Client: The target is a DUF4286 domain-containing protein from Cytophagales, possibly just one domain of it. The site is mostly helical, with a little adjoining loop.

Target: MILYNVTVAIEKTVEEDWKVWMRDIHIPEVMATGAFVEHKFFRVMKEEEESSSYSIQYFAENHSKLQTYLGQHAPGLQQKAGDAFPGKFAAFRTLLQEVE

Starting antibody Fv: VH: EVQLQESGPSLVKPSQTLSLTCSVTGDSITSGDWSWIRKFPGNKLEYMGYILSGDGTLYHPSLKSRISITRDTSKNQYYLQLNSVTTEDTATYYCARYNGGYWGQGTSVTVSS VL: DIVLTQSPATLSVTPGDSVSLSCRASQSVAKFLHWYQQKSHESPRLLIKYADRLESGIPSRFSGSGSGTDFTLSINSVETEDFGMYFCQQIRPALTTFGGGTKLEIK

In silico complex, binder last:
């Protein structure tokens, strides 16, 4: 199992709208690619003045599905996020492999 | 400038498959997401579904069992298939770029014996 | 499905009037609502994205407001070219729906 973890810092002024957009629009579109079998959506428990941080975890069965996602699907989905929330967030991505 | 043009039959018999083509010029279909929308007699619009730039699809739940949206990037075209049509599928069909900025002219399809 | 109810169904005005068109959602759609114009024999034209973001090339007399369930499209000083149908759309994937429309016509 491979975990594609996306950490997002979102400005507090749009945080509630962004959470709705994530649950109702973006995560469903990511899952519709067929690359991932599961997702989890967490708030990072860290108090900051101007932003909140979240972890969105997508679970791929193998490296091939993840590479297809990164090459074919991710650029368009990332552009849609930038269109919806221009200048309102920063994202950081970490790839993790399950340890047996 | 992005332009979209629908093509396909104007008359389809009940129980057959409706097949439409959207030809896109002025941009690559891999640079955006692409929709099919229809307008029934009486001006009611229905969003049928869309194909993501990476080939993922999302369909209206009422159509999910009989709709398919596909694409051919080498022809810069995307397609609608709607199986098992009835007279209730009579409508003007539009292809459109997702978020509605660019629409085709629409093609009128009648489902009749 | 999320039902979008537009009111009034028809609005008769004189050029130069300012008007407001209503779209009400059966449940919250946050700010994920678009507005379109469709003139006779034309394709729909996107006016407003995300409740209040004016699309490039659309005249500044158009504006949008609202969030949650209540949304308004405003036209300051209606021009003769503005007559036609206006639709709202909520953009939740796979559940995307349109309102029934408001016809803006000359009085």
């Amino acid at each position: 199992m491979i975990l594609y973890n996306v950490t997002v810092a979102i400005e507090k002024t749009v945080e509630e709208d962004w959470k709705v957009w994530m649950r109702d629009i973006h995560i469903p579109e990511v899952m519709a690619t067929g690359a991932f079998v599961e997702h989890k959506f967490f708030r990072v428990m860290k108090e900051e003045e101007e932003s909140s941080s979240y972890s969105i975890q997508y679970f791929a069965e193998n490296h091939s599905k993840l590479q297809t996602y990164l090459g074919q699907h991710a650029p368009g989905l990332q552009q849609k996020a930038g269109d919806a929330f221009p200048g309102k967030f920063a994202a950081f991505r970490t790839l993790l492999q399950e340890v047996e | 400038e992005v332009q979209l043009q629908e093509s396909g039959p104007s008359l389809v018999k009940p129980s057959q498959t409706l097949s439409l083509t959207c030809s896109v010029t002025g941009d690559s279909i891999t640079s955006g997401d692409w929709s099919w929308i229809r307008k029934f007699p009486g001006n009611k619009l229905e969003y049928m579904g869309y194909i993501l730039s990476g080939d993922g699809t999302l369909y209206h739940p009422s159509l999910k069992s009989r709709i398919s949206i596909t694409r051919d990037t080498s022809k810069n075209q995307y397609y609608l298939q709607l199986n098992s049509v009835t007279t209730e599928d009579t409508a003007t069909y539009y292809c459109a770029r997702y978020n509605g900025g660019y629409w085709g002219q629409g093609t009128s399809v009648t489902v009749s014996s | 499905d999320i039902v979008l109810t537009q009111s009034p169904a028809t609005l008769s005005v004189t050029p130069g009037d300012s008007v407001s068109l209503s779209c009400r959602a059966s449940q919250s759609v946050a700010k994920f609502l678009h507005w379109y114009q469709q003139k006779s024999h034309e394709s729909p034209r996107l006016l407003i994205k995300y409740a209040d973001r004016l699309e490039s090339g659309i005249p500044s007399r158009f504006s949008g407001s609202g969030s949650g369930t209540d949304f308004t499209l405003s036209i300051n000083s209606v021009e003769t070219e503005d007559f036609g149908m206006y639709f709202c759309q909520q953009i939740r994937p796979a559940l995307t729906t349109f309102g029934g429309g408001t016809k803006l016509e000359i009085k």

Consultant: All structures and binding effects here come from prediction, not experiment. Numbering runs sequentially along each chain. HC and LC mark the antibody's heavy and light chains; unmarked residues are the target's.

Client: The first trial is HC Gly56→Ala. The glycine only grazes Ala32, Thr33 and His73.

Consultant: Predicted binding is greatly improved, making this the running best. Alanine rests against Ala32 and Thr33, and the HC Gly54 backbone gains a hydrogen bond to Gln72, though LC Arg92 loses its packing against Asp24. The methyl probably fills a small gap.

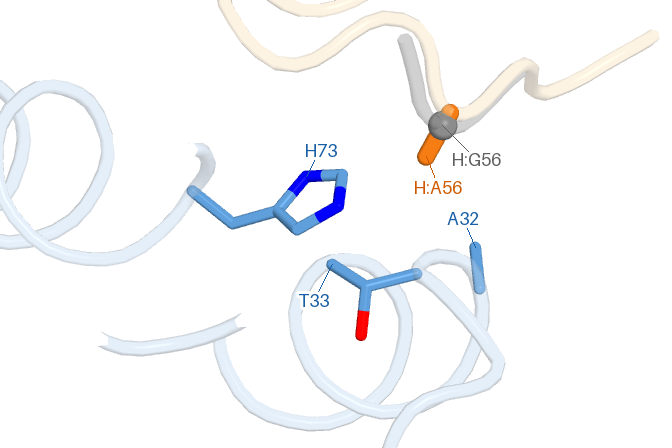
HC Gly56→Ala beside Ala32, Thr33 and His73, with old side chains gray, new ones orange and target residues blue. Throughout, dashed lines are the polar contacts of just the one model drawn; the discussion ignores those that don't recur across predictions.

Client: What about LC Lys31→Ile, where lysine brushes Asp17?

Consultant: It is expected to help and joins the running best. Isoleucine sits against Asp17, perhaps because a compact side chain settles more readily than flexible lysine.

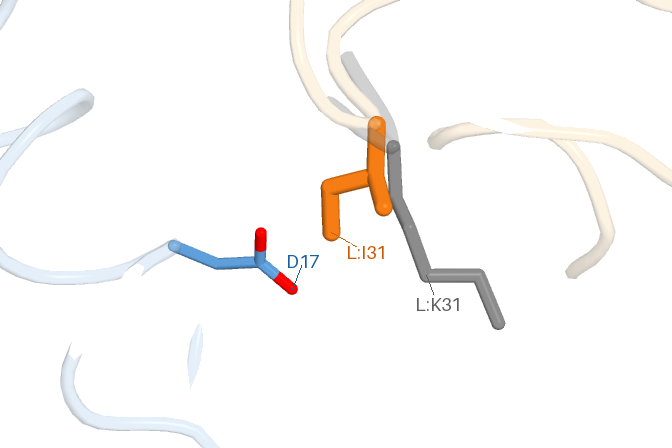
LC Lys31→Ile beside Asp17.

Client: And HC Asn99→Gln? The asparagine has no lasting target contact.

Consultant: The mutation is predicted to be neutral and is not kept. Glutamine makes no lasting contact either, which probably explains it.

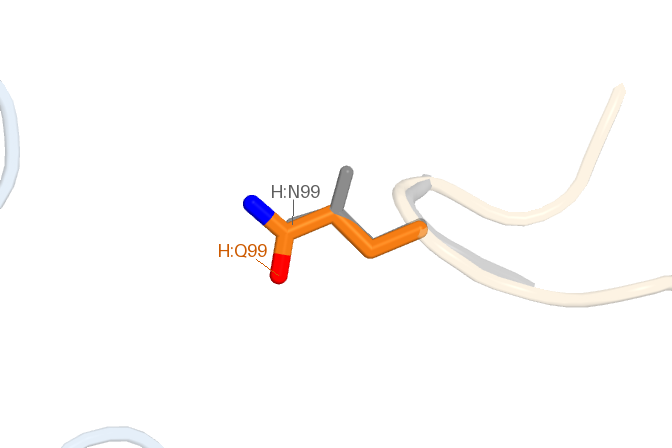
HC Asn99→Gln, with no target residue close enough to draw.

Client: One trial combines LC Phe32→Pro, LC Arg92→Lys and LC Pro93→Lys. The phenylalanine touches Asp17, Val20, Trp21, Ile25 and Phe85, the arginine now salt-bridges Asp24, and the proline meets Asp24 and Ile25.

Consultant: Predicted binding is reduced, so the running best stands. LC Pro32 only skims Ile25, the salt bridge goes, and contacts with Asp83 and Ala84 disappear. LC Lys93 and LC Ala94 gain backbone hydrogen bonds to Asp24. Uncovering the hydrophobic patch may outweigh these, but no single mutation can be blamed.

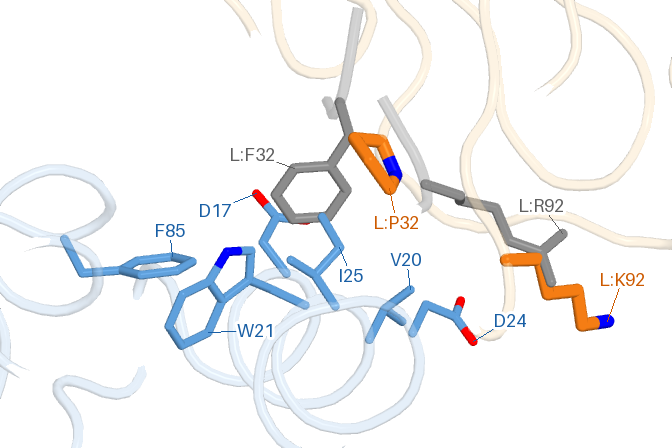
LC Phe32→Pro and LC Arg92→Lys with Asp17, Val20, Trp21, Asp24, Ile25 and Phe85.

Client: How about HC Trp34→Ser, HC Asp55→Gly and LC Asp52→Thr together? Only HC Asp55 has a steady contact, a hydrogen bond to Gln72.

Consultant: The set is predicted to be beneficial, and all three enter the running best. HC Gly55 just brushes His73, while the other two still make no steady contact. LC Ile91 gains packing against Ile25, HC Gly54 loses a hydrogen bond to His73, and HC Asp33 lies near the like-charged Glu29. These shifts don't clearly explain the gain or single out a mutation.

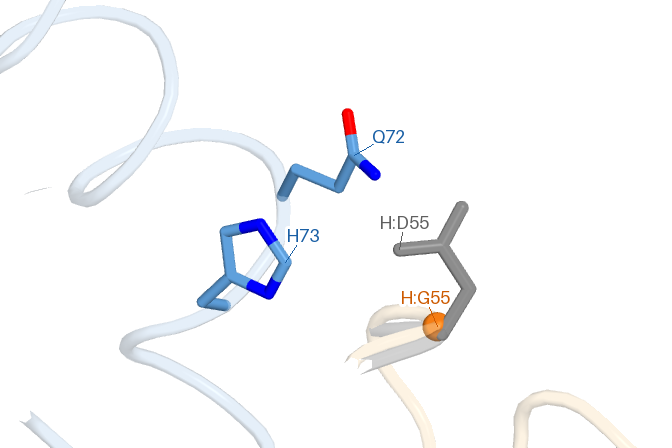
HC Asp55→Gly near Gln72 and His73.

Client: LC Arg53 hydrogen-bonds to the backbone of Asp83 and Ala84. What does LC Arg53→Leu do?

Consultant: It is expected to hurt and is dropped. Leucine holds no contact, probably because it lacks arginine's reach and hydrogen-bond donors.

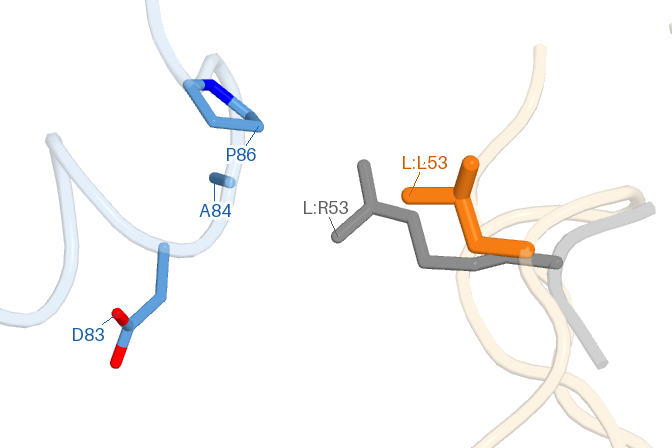
LC Arg53→Leu near Asp83, Ala84 and Pro86.

Client: And HC Leu52→Ile, where leucine lies against Glu29 and Leu77?

Consultant: Predicted binding is sharply reduced, so leucine stays. Isoleucine keeps Leu77 but loses Glu29. Branching nearer the backbone apparently fits this space poorly.

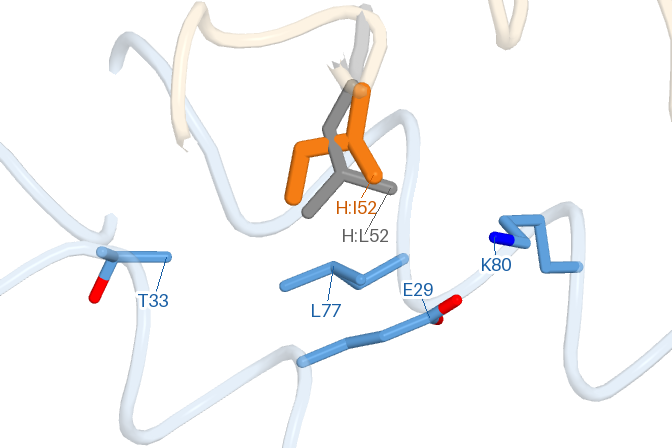
HC Leu52→Ile among Glu29, Thr33, Leu77 and Lys80.

Client: HC Leu58 rests on Glu29 and Ala32. How does HC Leu58→Ala fare?

Consultant: It is predicted to be strongly deleterious and is discarded. Alanine reaches neither, and HC Tyr50 loses its packing and hydrogen bond with Glu29. Leucine may help hold that cluster together.

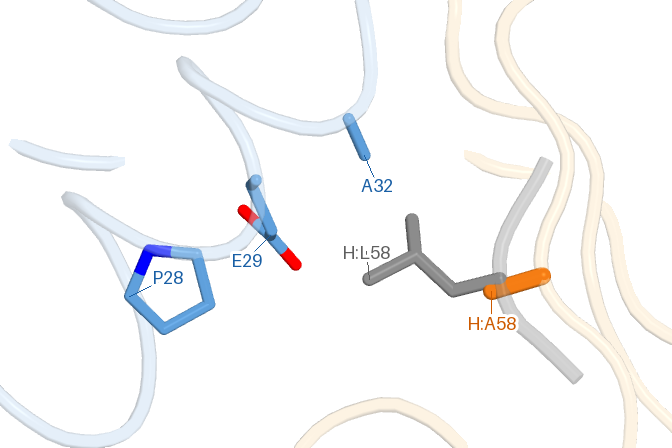
HC Leu58→Ala near Pro28, Glu29 and Ala32.

Client: What of LC Ala30→Val, with alanine touching Val20?

Consultant: That is expected to hurt, so alanine remains. Valine touches Asp17 as well as Val20. The contacts don't explain the loss, though crowding is possible.

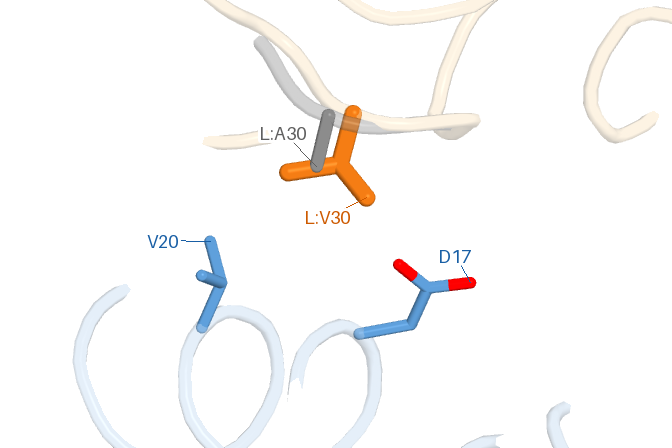
LC Ala30→Val beside Asp17 and Val20.

Client: HC Gly54 hydrogen-bonds to Gln72 through its backbone. What happens with HC Gly54→His?

Consultant: Predicted binding is much reduced, and glycine is kept. Histidine lies against Gln72 and His73, but the backbone bond is gone. The loop may need glycine's small size or conformational freedom.

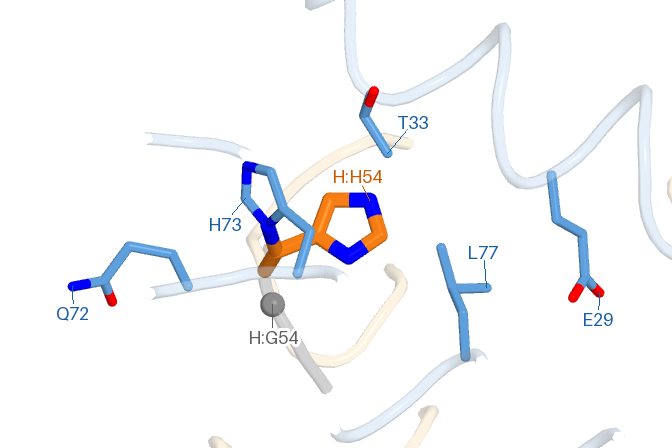
HC Gly54→His among Glu29, Thr33, Gln72, His73 and Leu77.

Client: And LC Tyr50→Phe? The tyrosine leans on Ala84.

Consultant: This is predicted to be deleterious and is not adopted. Phenylalanine keeps that contact, so the contacts leave the hydroxyl's value unexplained.

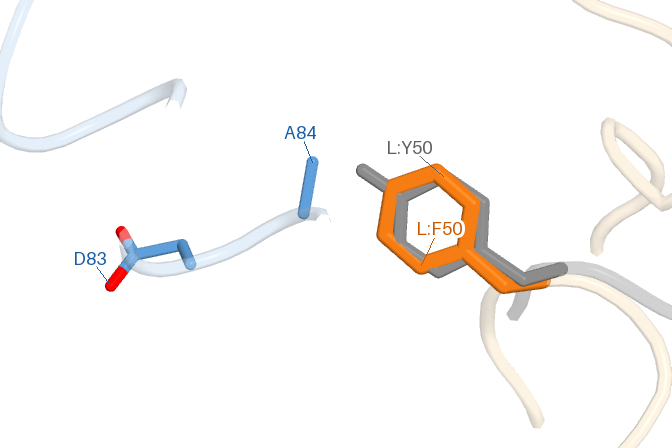
LC Tyr50→Phe near Asp83 and Ala84.

Client: What about HC Gly54→Ser, at the glycine bonded to Gln72?

Consultant: It is expected to hurt badly, leaving the running best as it is. Serine touches and hydrogen-bonds to His73, but the Gln72 bond goes, and LC Pro93 leaves Ile25. With histidine, this suggests that even a small side chain disturbs the loop.

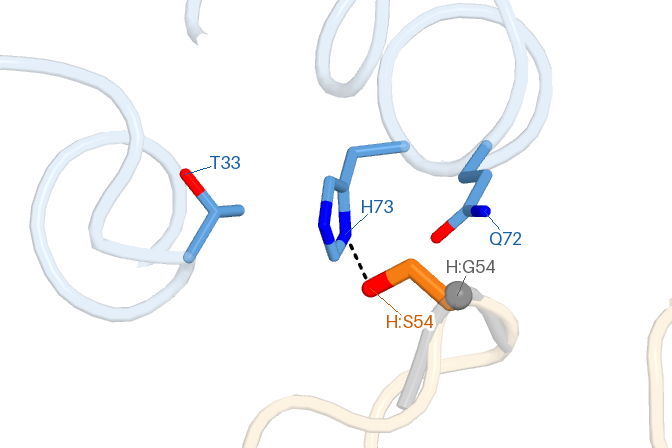
HC Gly54→Ser near Thr33, Gln72 and His73.

Client: LC Ile31 sits against Asp17. How does LC Ile31→Leu compare?

Consultant: Predicted binding is reduced, so isoleucine stays. Leucine also touches Asp17. Since isoleucine outperforms both lysine and leucine, its particular shape may matter more than hydrophobicity alone.

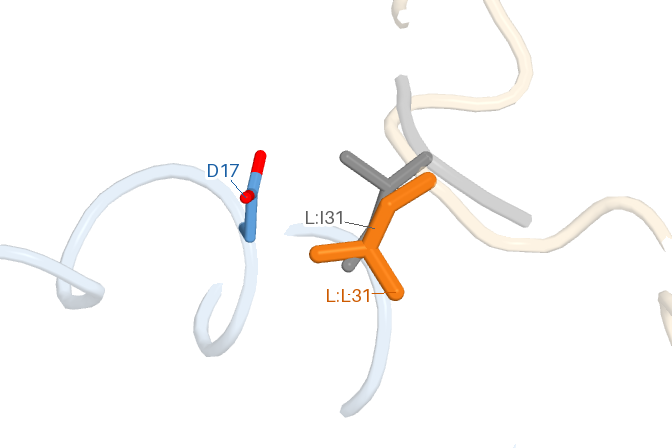
LC Ile31→Leu beside Asp17.

Client: And LC Pro93→His, where proline meets Asp24 and Ile25?

Consultant: The mutation is predicted to be deleterious and is set aside. Histidine keeps only Asp24, and LC Phe32 and LC Ile91 also lose Ile25. Proline's rigid ring probably helps seat the light chain there.

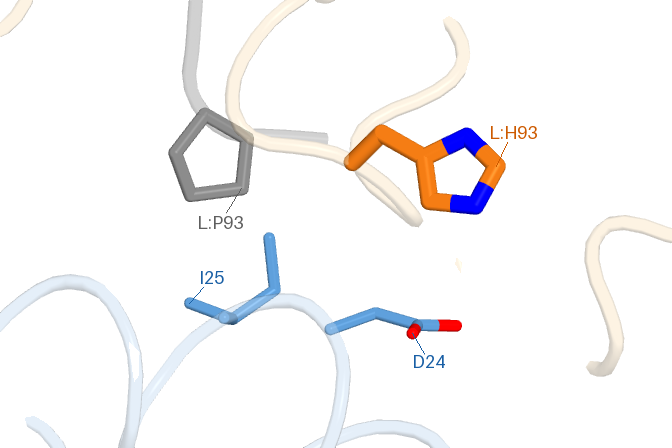
LC Pro93→His near Asp24 and Ile25, with the old binder laid onto the new pose.

Client: What does HC Leu58→Asn do, given leucine's contacts with Glu29 and Ala32?

Consultant: It is expected to hurt and is not carried forward. Asparagine holds neither contact, and packing at Thr33, Asp17 and Ile25 loosens too. Similar size seems insufficient without a nonpolar surface.

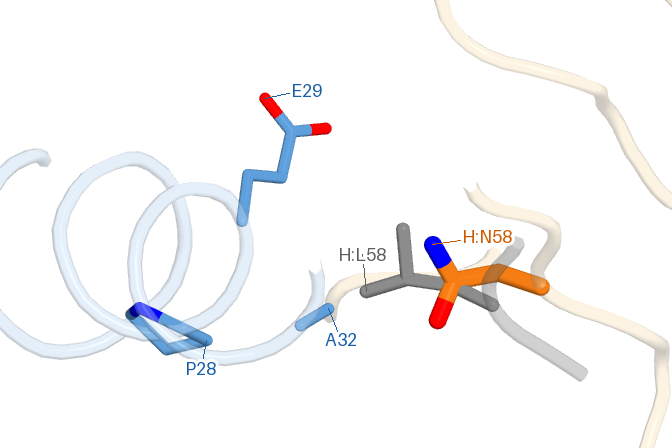
HC Leu58→Asn near Pro28, Glu29 and Ala32.

Client: And HC Leu58→Tyr, replacing the same leucine on Glu29 and Ala32?

Consultant: Predicted binding is heavily reduced, so leucine remains. Tyrosine touches Pro28 and Ala32 instead, while LC Phe32 leaves Asp17 and LC Pro93 leaves Ile25. All three replacements lose Glu29, suggesting that leucine's fit against it matters.

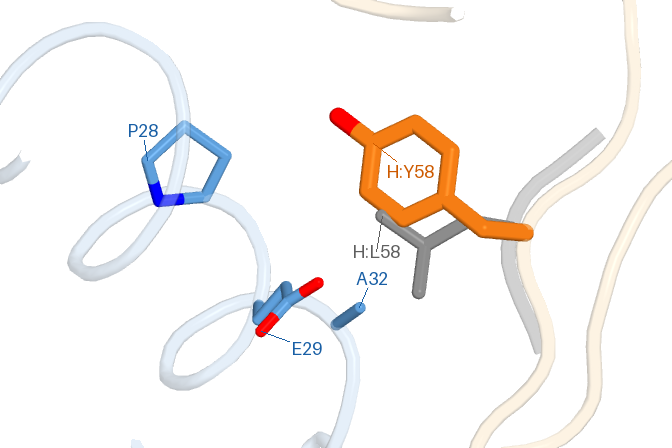
HC Leu58→Tyr near Pro28, Glu29 and Ala32.

Client: Another trial joins HC Asp33→Asn, HC Ala56→Ser and LC Ile31→Leu. The aspartate salt-bridges Lys80 and lies near Glu29, the alanine touches Thr33, and the isoleucine touches Asp17.

Consultant: Together they are predicted to be strongly deleterious, and none is kept. The complex cannot be placed reliably, so new contacts are unknown. Removing the charge opposite Lys80 may contribute, but only LC Ile31→Leu has a trial of its own, with a smaller predicted loss.

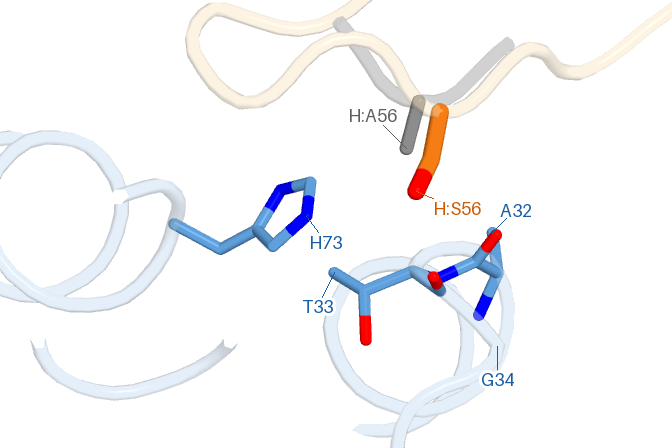
HC Ala56→Ser near Ala32, Thr33, Gly34 and His73, with the variant laid onto the earlier design's pose.

Client: Which design is best overall?

Consultant: The one carrying HC Trp34→Ser, HC Asp55→Gly, HC Gly56→Ala, LC Lys31→Ile and LC Asp52→Thr. Its predicted binding is greatly improved over the start, with a confidently modelled interface.

Final sequence: VH: EVQLQESGPSLVKPSQTLSLTCSVTGDSITSGDSSWIRKFPGNKLEYMGYILSGGATLYHPSLKSRISITRDTSKNQYYLQLNSVTTEDTATYYCARYNGGYWGQGTSVTVSS VL: DIVLTQSPATLSVTPGDSVSLSCRASQSVAIFLHWYQQKSHESPRLLIKYATRLESGIPSRFSGSGSGTDFTLSINSVETEDFGMYFCQQIRPALTTFGGGTKLEIK

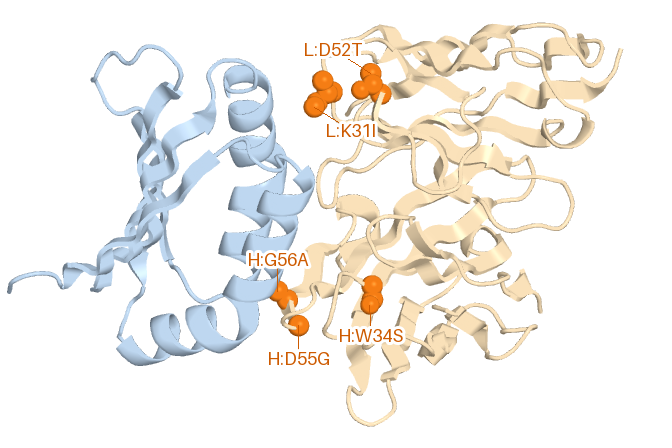
The whole final complex, target pale blue and binder pale orange, with side chains that differ from the start as orange spheres.

Client: So what does this target want from a binder?

Consultant: The predictions favor closely fitted side chains. Around Glu29, they favor HC Leu52 and HC Leu58, alongside the hydrogen bond from HC Tyr50. Nearby, they favor glycine at HC 54 for the backbone bond to Gln72, and alanine's methyl at HC 56 against Thr33.

On the light chain, they favor small LC Ala30 at Val20, branched LC Ile31 at Asp17, rigid LC Pro93 at Ile25, LC Tyr50 on Ala84, and LC Arg53 donating hydrogen bonds to the Asp83 and Ala84 backbone. Aromatic LC Phe32 on the hydrophobic patch and acidic HC Asp33 opposite Lys80 also look worth keeping, though neither is changed alone.

They disfavor adding a side chain at HC 54, enlarging LC Ala30, replacing HC Leu58, or treating leucine and isoleucine as interchangeable at HC 52 and LC 31.